Sequence changes in a nanobody designed against a DUF1090 protein

The target was a DUF1090 domain-containing protein from Betaproteobacteria.

Target sequence: MKRSVWCLSAVLSVMALPAWADNPACQYRAAEIQNQINYARQHGNVHRERGLERALANVQMHCRDADLLRDVQEDIREQEEDIQERLDEIAEKRAEGRQDKVEKLEKKLERDRAKLEQLQDELKELQALGAQ

Starting nanobody, numbered sequentially along the chain: EVQLQASGGGFVQPGGSLRLSCAASGATFDPIRMGWFRQAPGKEREFVSAISTSRKGRHYYADSVKGRFTISRDNSKNTVYLQMNSLRAEDTATYYCAWSTGGPRGGYYIYWGQGTQVTVSS

The two are predicted to dock like this:
Amino acid sequence: MKRSVWCLSAVLSVMALPAWADNPACQYRAAEIQNQINYARQHGNVHRERGLERALANVQMHCRDADLLRDVQEDIREQEEDIQERLDEIAEKRAEGRQDKVEKLEKKLERDRAKLEQLQDELKELQALGAQ
Amino acid sequence: EVQLQASGGGFVQPGGSLRLSCAASGATFDPIRMGWFRQAPGKEREFVSAISTSRKGRHYYADSVKGRFTISRDNSKNTVYLQMNSLRAEDTATYYCAWSTGGPRGGYYIYWGQGTQVTVSS
């Protein structure tokens, strides 16, 4: 059997993030930040590189998967409340005959819904990475 | 590319006040949260405060600063403020602002500014 220990470890780790791997979603995010550091360095973008290095240090020191999940779920709930308040405001202005305000509020609602979809996609990604 | 500029640091006596600001420039970006961190010499960087960009604008504070510091933002601008009252010697640090694409305390802070020095001494 000529499989390297490195290759075997990589194969085993990819299929199931092990119980000994703390915070798998945080670890994935650290890897993505490292990739962005490499890209910024390759292109001579020193300010972007320095900012990303600060981000990497912050993730390595402070990131917890449980916090990521709780935070995005709070963000989703807040955004759902904002959408409901916007819908109520639209209904009020429509009843007042203020079609000009309705049109402005509907454009804001479209942006609000797009932000909710982004947050819901983030939650799905965290769950797929094994966040608990 | 987004550039963050923190300002408002300085020297102050214990019990004094300072107001930090963090302004963004460059390409349009809509963060989920804006936050403040600090690092004293020889210590790890620590979370100070964050604010959501949602309509309610939920506020987050480290226990060490609750009741003394107030975070706020300008709704029409990508600017966040940190009002620091009742300052103590242990508040001496370089203060950094950062923008998050997600949660208030960790893993989502990707855009970081240069720090501003706050020194509290007699």

The structures and the effects of each change were inferred by computation, not measured.

The first variant changed tyrosine 109 to phenylalanine in CDR3 of the starting design, which had no reliable pose from which to read contacts. The target was predicted to find it an essentially unchanged partner. Phe109 only grazed target Asn58, and the starting design remained the current lead.

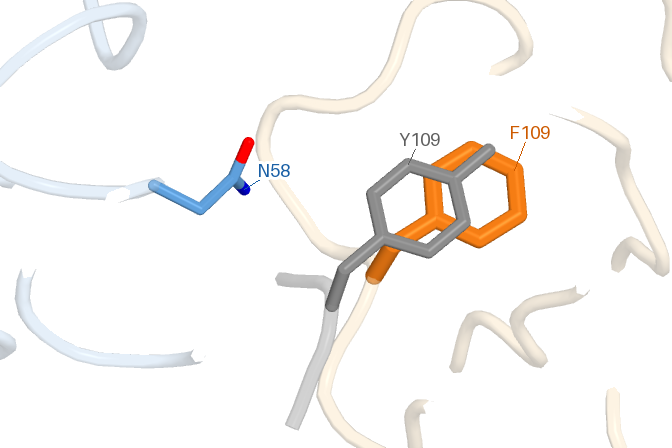
Tyrosine 109 to phenylalanine near target Asn58, with the old side chain gray, the new one orange and target residues blue. Here and below, any dashes link polar atoms that lie close in one sampled model; some don't hold up in repeat predictions, and the text doesn't count them.

Next came isoleucine 110 to asparagine, also in CDR3 and without known contacts. Of the two designs, the better predicted binder was the current lead. Neither docked convincingly, so any preference for a hydrophobic side chain here was conjecture.

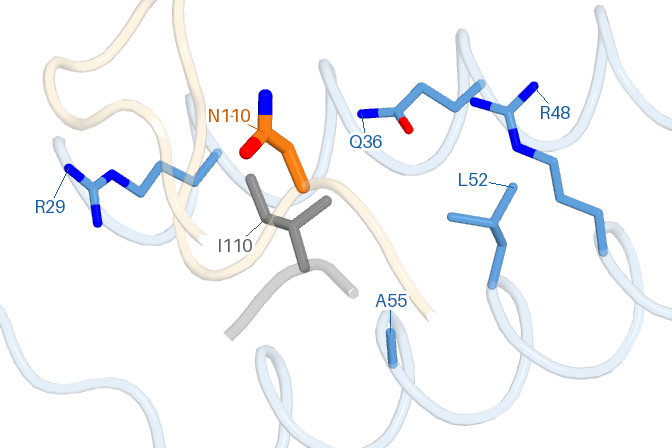
Isoleucine 110 to asparagine near target Arg29, Leu52 and Ala55.

Changing tyrosine 108 to alanine removed another CDR3 ring with no established partner. The modelled complex was about as stable as before. The pose stayed uncertain, leaving the ring's role unresolved.

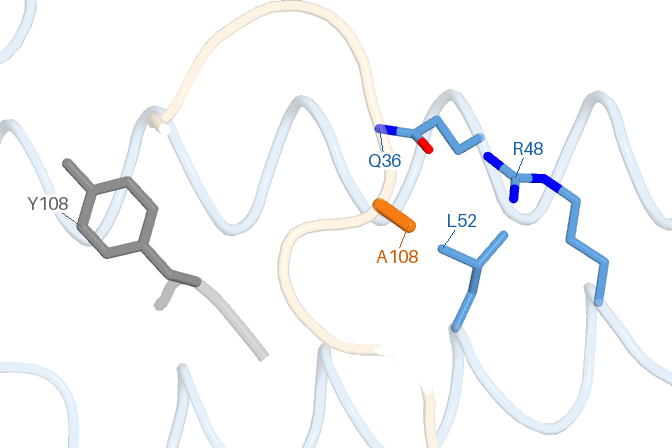
Tyrosine 108 to alanine near target Gln36, Arg48 and Leu52, with the designs superimposed.

Proline 104 to valine altered another CDR3 residue whose contacts were undefined. The target was predicted to find this a tighter partner, and it became the current lead. The backbone of Val104 hydrogen-bonded to target Asp71. Removing proline frees a backbone NH and relaxes the loop, either of which may have helped.

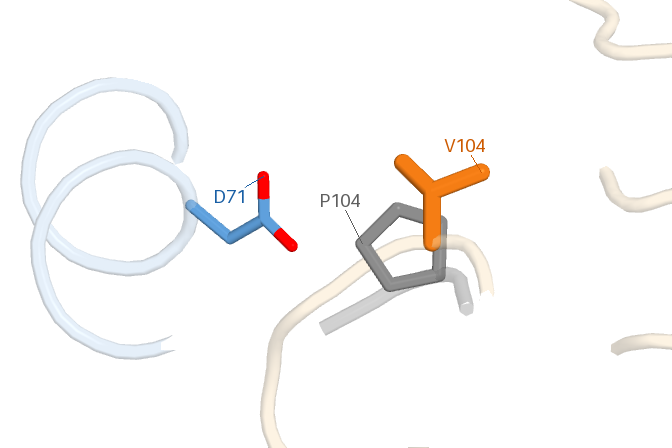
Proline 104 to valine beside target Asp71.

Glycine 102 to arginine enlarged a CDR3 residue that had brushed target Asp75. Between this variant and the current lead, the lead was the better predicted binder. The variant lost its defined pose, perhaps because this loop arrangement could not accommodate a long side chain.

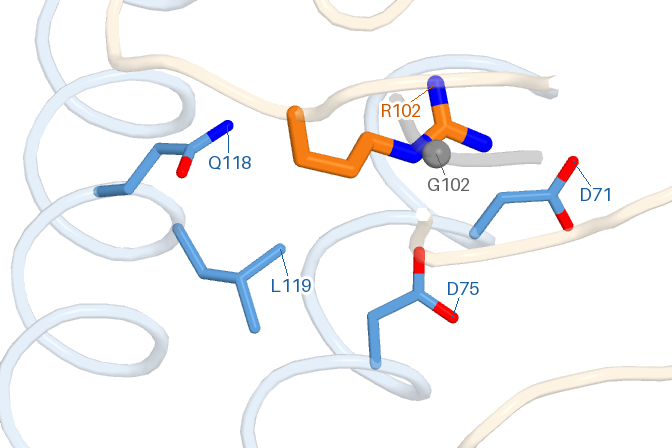
Glycine 102 to arginine near target Asp71, Asp75 and Leu119, with the designs superimposed.

Isoleucine 110, now resting against target Ile33, was changed to methionine. The complex was expected to be about as stable as before, and the lead stood. Met110 leaned on the same residue, apparently an even hydrophobic exchange.

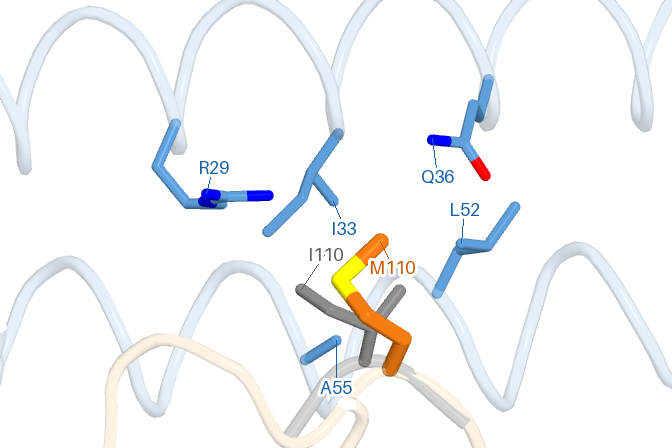
Isoleucine 110 to methionine near target Ile33, Leu52 and Ala55.

One variant combined serine 52 to valine and arginine 58 to lysine in CDR2 with tyrosine 109 to glutamate. Ser52 had grazed target Glu78, Arg58 had a salt bridge to target Glu74, and Tyr109 lay lightly against target Ala55 and Asn58. The prediction was a far looser partner. No reliable pose survived. A greasy valine beside a carboxylate was one plausible cause among several.

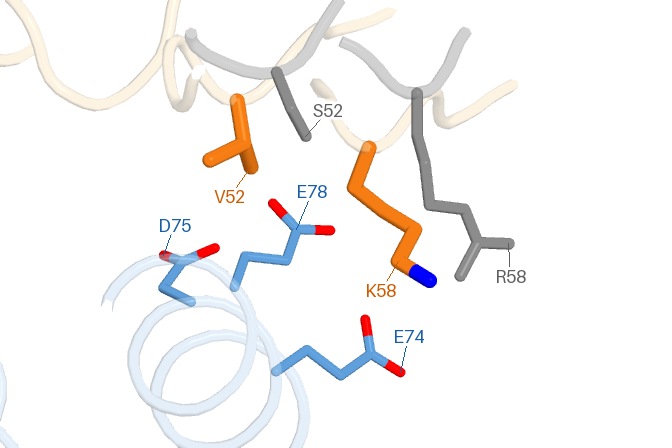
Arginine 58 to lysine and serine 52 to valine near target Glu74, Asp75 and Glu78.

Arginine 58 to lysine, at the bridge to target Glu74, was then joined by glycine 107 to proline and tyrosine 108 to proline. Gly107 had skimmed the surface around target Val59 and Cys63, while Tyr108 packed against target Arg29, Leu68 and Glu122, hydrogen-bonding to the last. The current lead was by far the better predicted binder. The variant had no settled pose; consecutive prolines could have distorted CDR3, besides removing the ring.

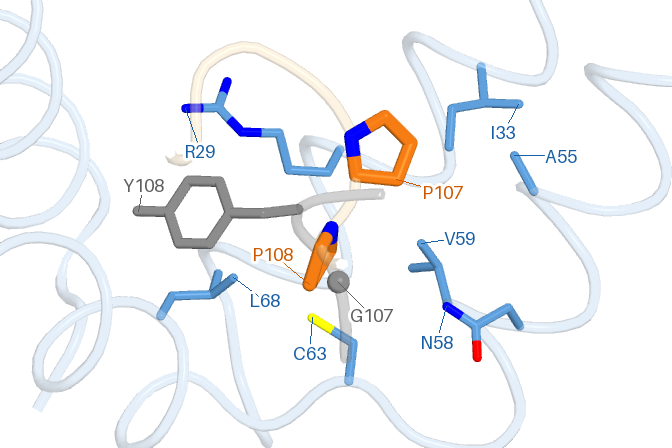
Tyrosine 108 to proline and glycine 107 to proline near target Arg29, Val59, Cys63 and Leu68.

Another variant paired arginine 58 to lysine with isoleucine 32 to leucine and threonine 101 to glutamate. Arg58 bridged to target Glu74, Ile32 in CDR1 lay against target Asp75, Lys115 and Leu119, and Thr101 had no persistent partner. The modelled complex was less stable, with no dependable pose. Lysine offers fewer hydrogen bonds than arginine, but although all three Lys58 variants fared poorly, none isolated it.

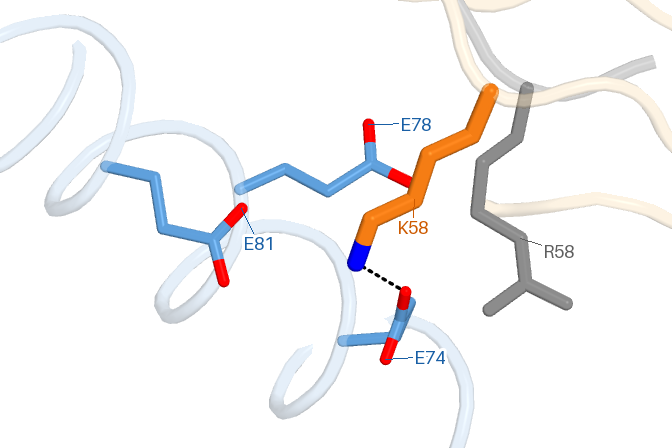
Arginine 58 to lysine near target Glu74, Glu78 and Glu81.

Lysine 56 to arginine, arginine 105 to glutamine and tyrosine 108 to asparagine came together. Lys56 had paired with target Glu81, Arg105 had brushed target Asn58, and Tyr108 sat against target Arg29, Leu68 and Glu122. The target was expected to find this a looser partner. The docking became uncertain, possibly through loss of the aromatic packing or of a positive charge.

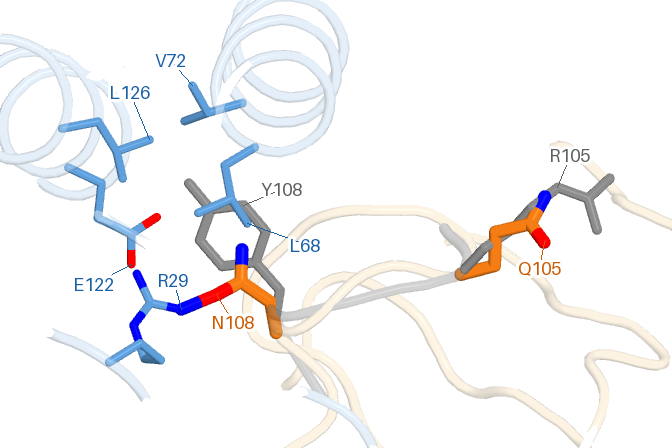
Tyrosine 108 to asparagine and arginine 105 to glutamine near target Arg29, Leu68 and Glu122.

The next variant carried arginine 33 to tyrosine in CDR1, glycine 106 to threonine and isoleucine 110 to methionine. Arg33 had salt bridges to target Asp75 and Glu78, the Gly106 backbone bonded to target Asn58, and Ile110 touched target Ile33. Of the two designs, the variant was much the better predicted binder and became the current lead.

The pose shifted. Tyr33 packed against target Asp75 and Glu78 and hydrogen-bonded to Asp75. Thr106 rested on target Cys63 and bonded to target Asp71 through both backbone and side chain. Met110 moved onto target Gly51 and Leu52, with a backbone bond to target Arg54. Since methionine alone had changed little, the gain probably required at least one of the other replacements.

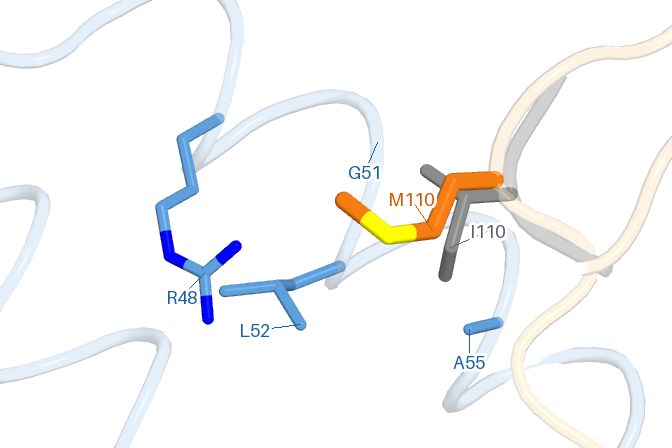
Isoleucine 110 to methionine near target Gly51, Leu52 and Ala55, with the designs superimposed.

Tyrosine 33 to arginine then reversed just one of these, removing the ring from target Asp75 and Glu78. The complex was computed to be less stable. Arg33 recovered both salt bridges, but the pose moved and binder Arg55 lost its hold on target Glu85. Tyrosine therefore contributed, probably because its fit mattered more here than complementary charge.

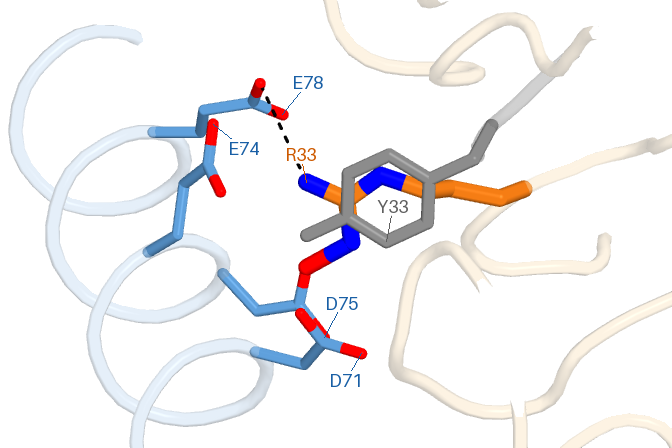
Tyrosine 33 to arginine near target Asp75 and Glu78.

Arginine 105 to tyrosine was combined with threonine 106 to serine and methionine 110 to isoleucine. Arg105 had lain against target Arg70 and formed a salt bridge with Asp71, Thr106 held target Cys63 and Asp71, and Met110 covered target Gly51 and Leu52. The predicted result was a far looser partner. The pose dissolved, plausibly because both residues gripping Asp71 changed at once, though the isoleucine could have contributed.

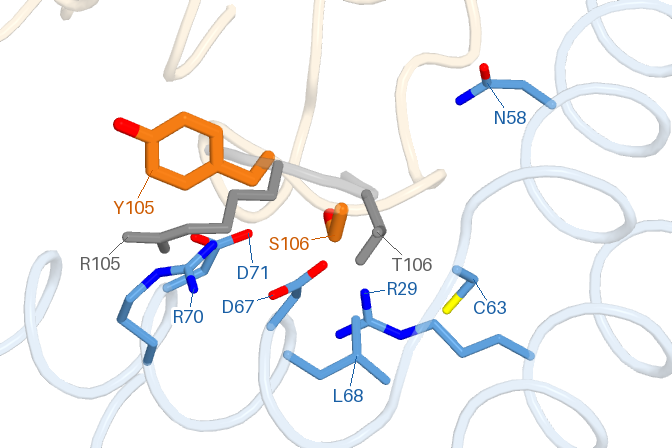
Threonine 106 to serine and arginine 105 to tyrosine near target Cys63, Arg70 and Asp71.

Serine 54 to histidine and lysine 56 to asparagine accompanied threonine 106 to tyrosine. Ser54 had hydrogen-bonded to target Glu78, Lys56 lay on target Glu81, and Thr106 engaged target Cys63 and Asp71. The better predicted binder was the current lead. In a shifted pose, His54 bonded to target Gln79, Asn56 to target Glu85, and Tyr106 packed against target His62. These contacts apparently did not repay the lost bonds to Asp71 and Glu78.

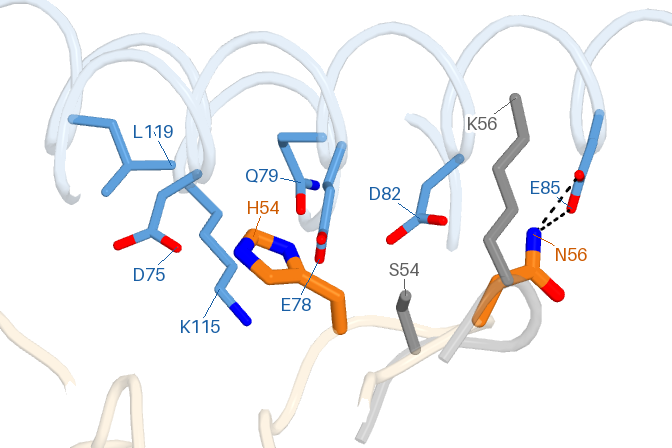
Serine 54 to histidine and lysine 56 to asparagine near target Glu78, Gln79 and Glu85.

Glycine 102, still just touching target Asp75, was changed to lysine. The modelled complex was about as stable as before, so the lead was kept. Lys102 formed a salt bridge with target Glu122 but approached target Arg29, and attraction and repulsion may have cancelled.

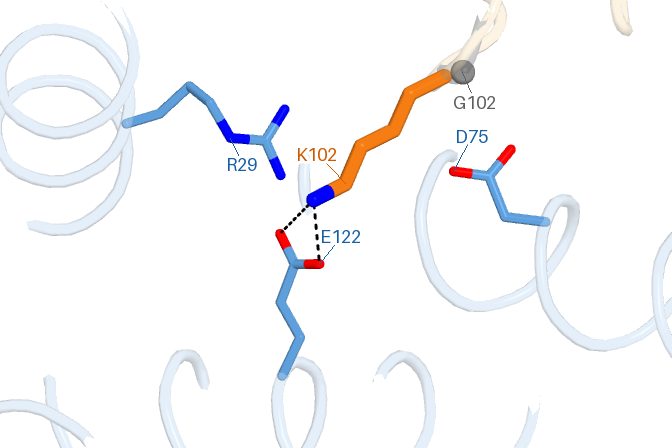
Glycine 102 to lysine near target Arg29, Asp75 and Glu122.

Tyrosine 33 to phenylalanine, threonine 106 to valine and methionine 110 to leucine were made together. The old side chains had bonded to target Asp75, bonded to target Asp71 and packed on target Gly51 and Leu52, respectively. The target was predicted to find this a looser partner. The pose shifted: Phe33 scarcely reached Asp75, Val106 kept only its packing on target Cys63, and Leu110 moved to target Ile33. Losing two hydroxyls that had served carboxylates was a likely, though unisolated, cause.

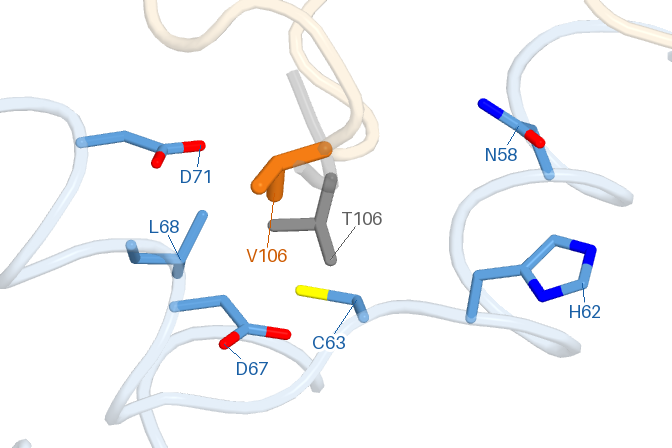
Threonine 106 to valine near target Cys63 and Asp71.

Phenylalanine 29 to serine and proline 31 to valine, at CDR1 positions without lasting contacts, were combined with glycine 102 to arginine, beside target Asp75. Of the two designs, the variant was the better predicted binder and took the lead. Ser29 and Val31 made no steady contacts, while Arg102 bridged to target Glu122 near Arg29. Lysine had done likewise without benefit, and arginine alone had hurt an earlier lead, so these contacts did not explain the gain. An indirect effect of CDR1 remained possible.

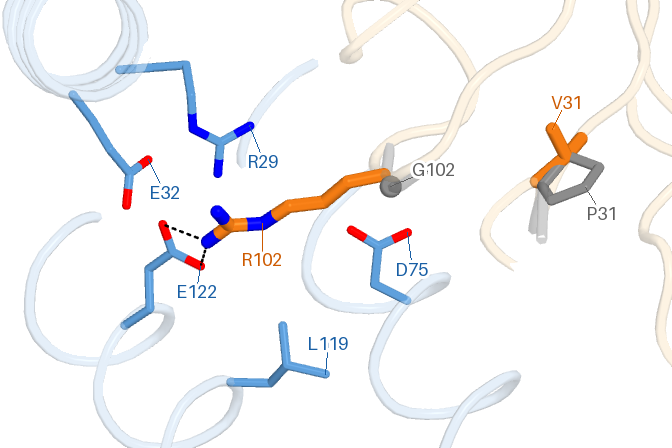
Glycine 102 to arginine and proline 31 to valine near target Arg29, Asp75 and Glu122.

This was the best design overall, with a confidently modelled interface and far better predicted binding than the start. It carried the replacements Ser29, Val31, Tyr33, Arg102, Val104, Thr106 and Met110.

Final sequence: EVQLQASGGGFVQPGGSLRLSCAASGATSDVIYMGWFRQAPGKEREFVSAISTSRKGRHYYADSVKGRFTISRDNSKNTVYLQMNSLRAEDTATYYCAWSTRGVRTGYYMYWGQGTQVTVSS

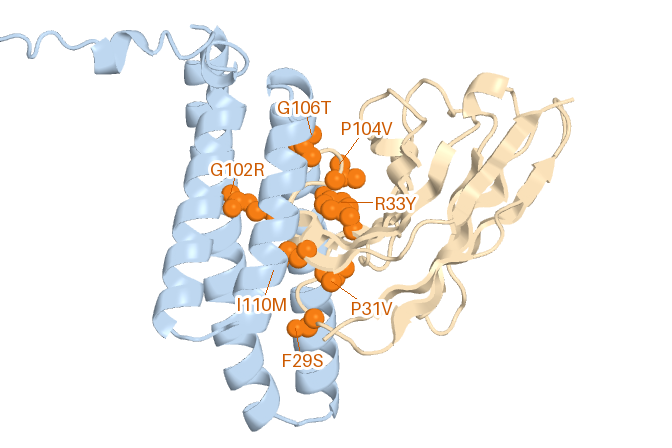
The final complex, with the target pale blue, the binder pale orange and changed side chains as orange spheres.

The predictions favored a binder that lined the target's acidic helix with well-placed hydrogen-bond donors. Target Asp71 was held by binder Arg105 and Thr106, Asp75 by Tyr33, Glu78 by Ser52, Ser54 and Tyr60, and Glu81 by Ser54 and Arg58. On the neighboring surface, binder Tyr108 and Met110 supplied aromatic and hydrophobic packing around target Ile33, Gly51 and Leu52. Single replacements supported only valine over proline at binder position 104 and tyrosine over arginine at 33; the other preferences rested on contacts and combined changes.

The predictions went against variants that stripped the hydroxyls from binder positions 33 and 106, put prolines at 107 and 108, or carried lysine at 58. Positive charge alone was not enough for this acidic site, and its value appeared to depend on fit and on the surrounding loops.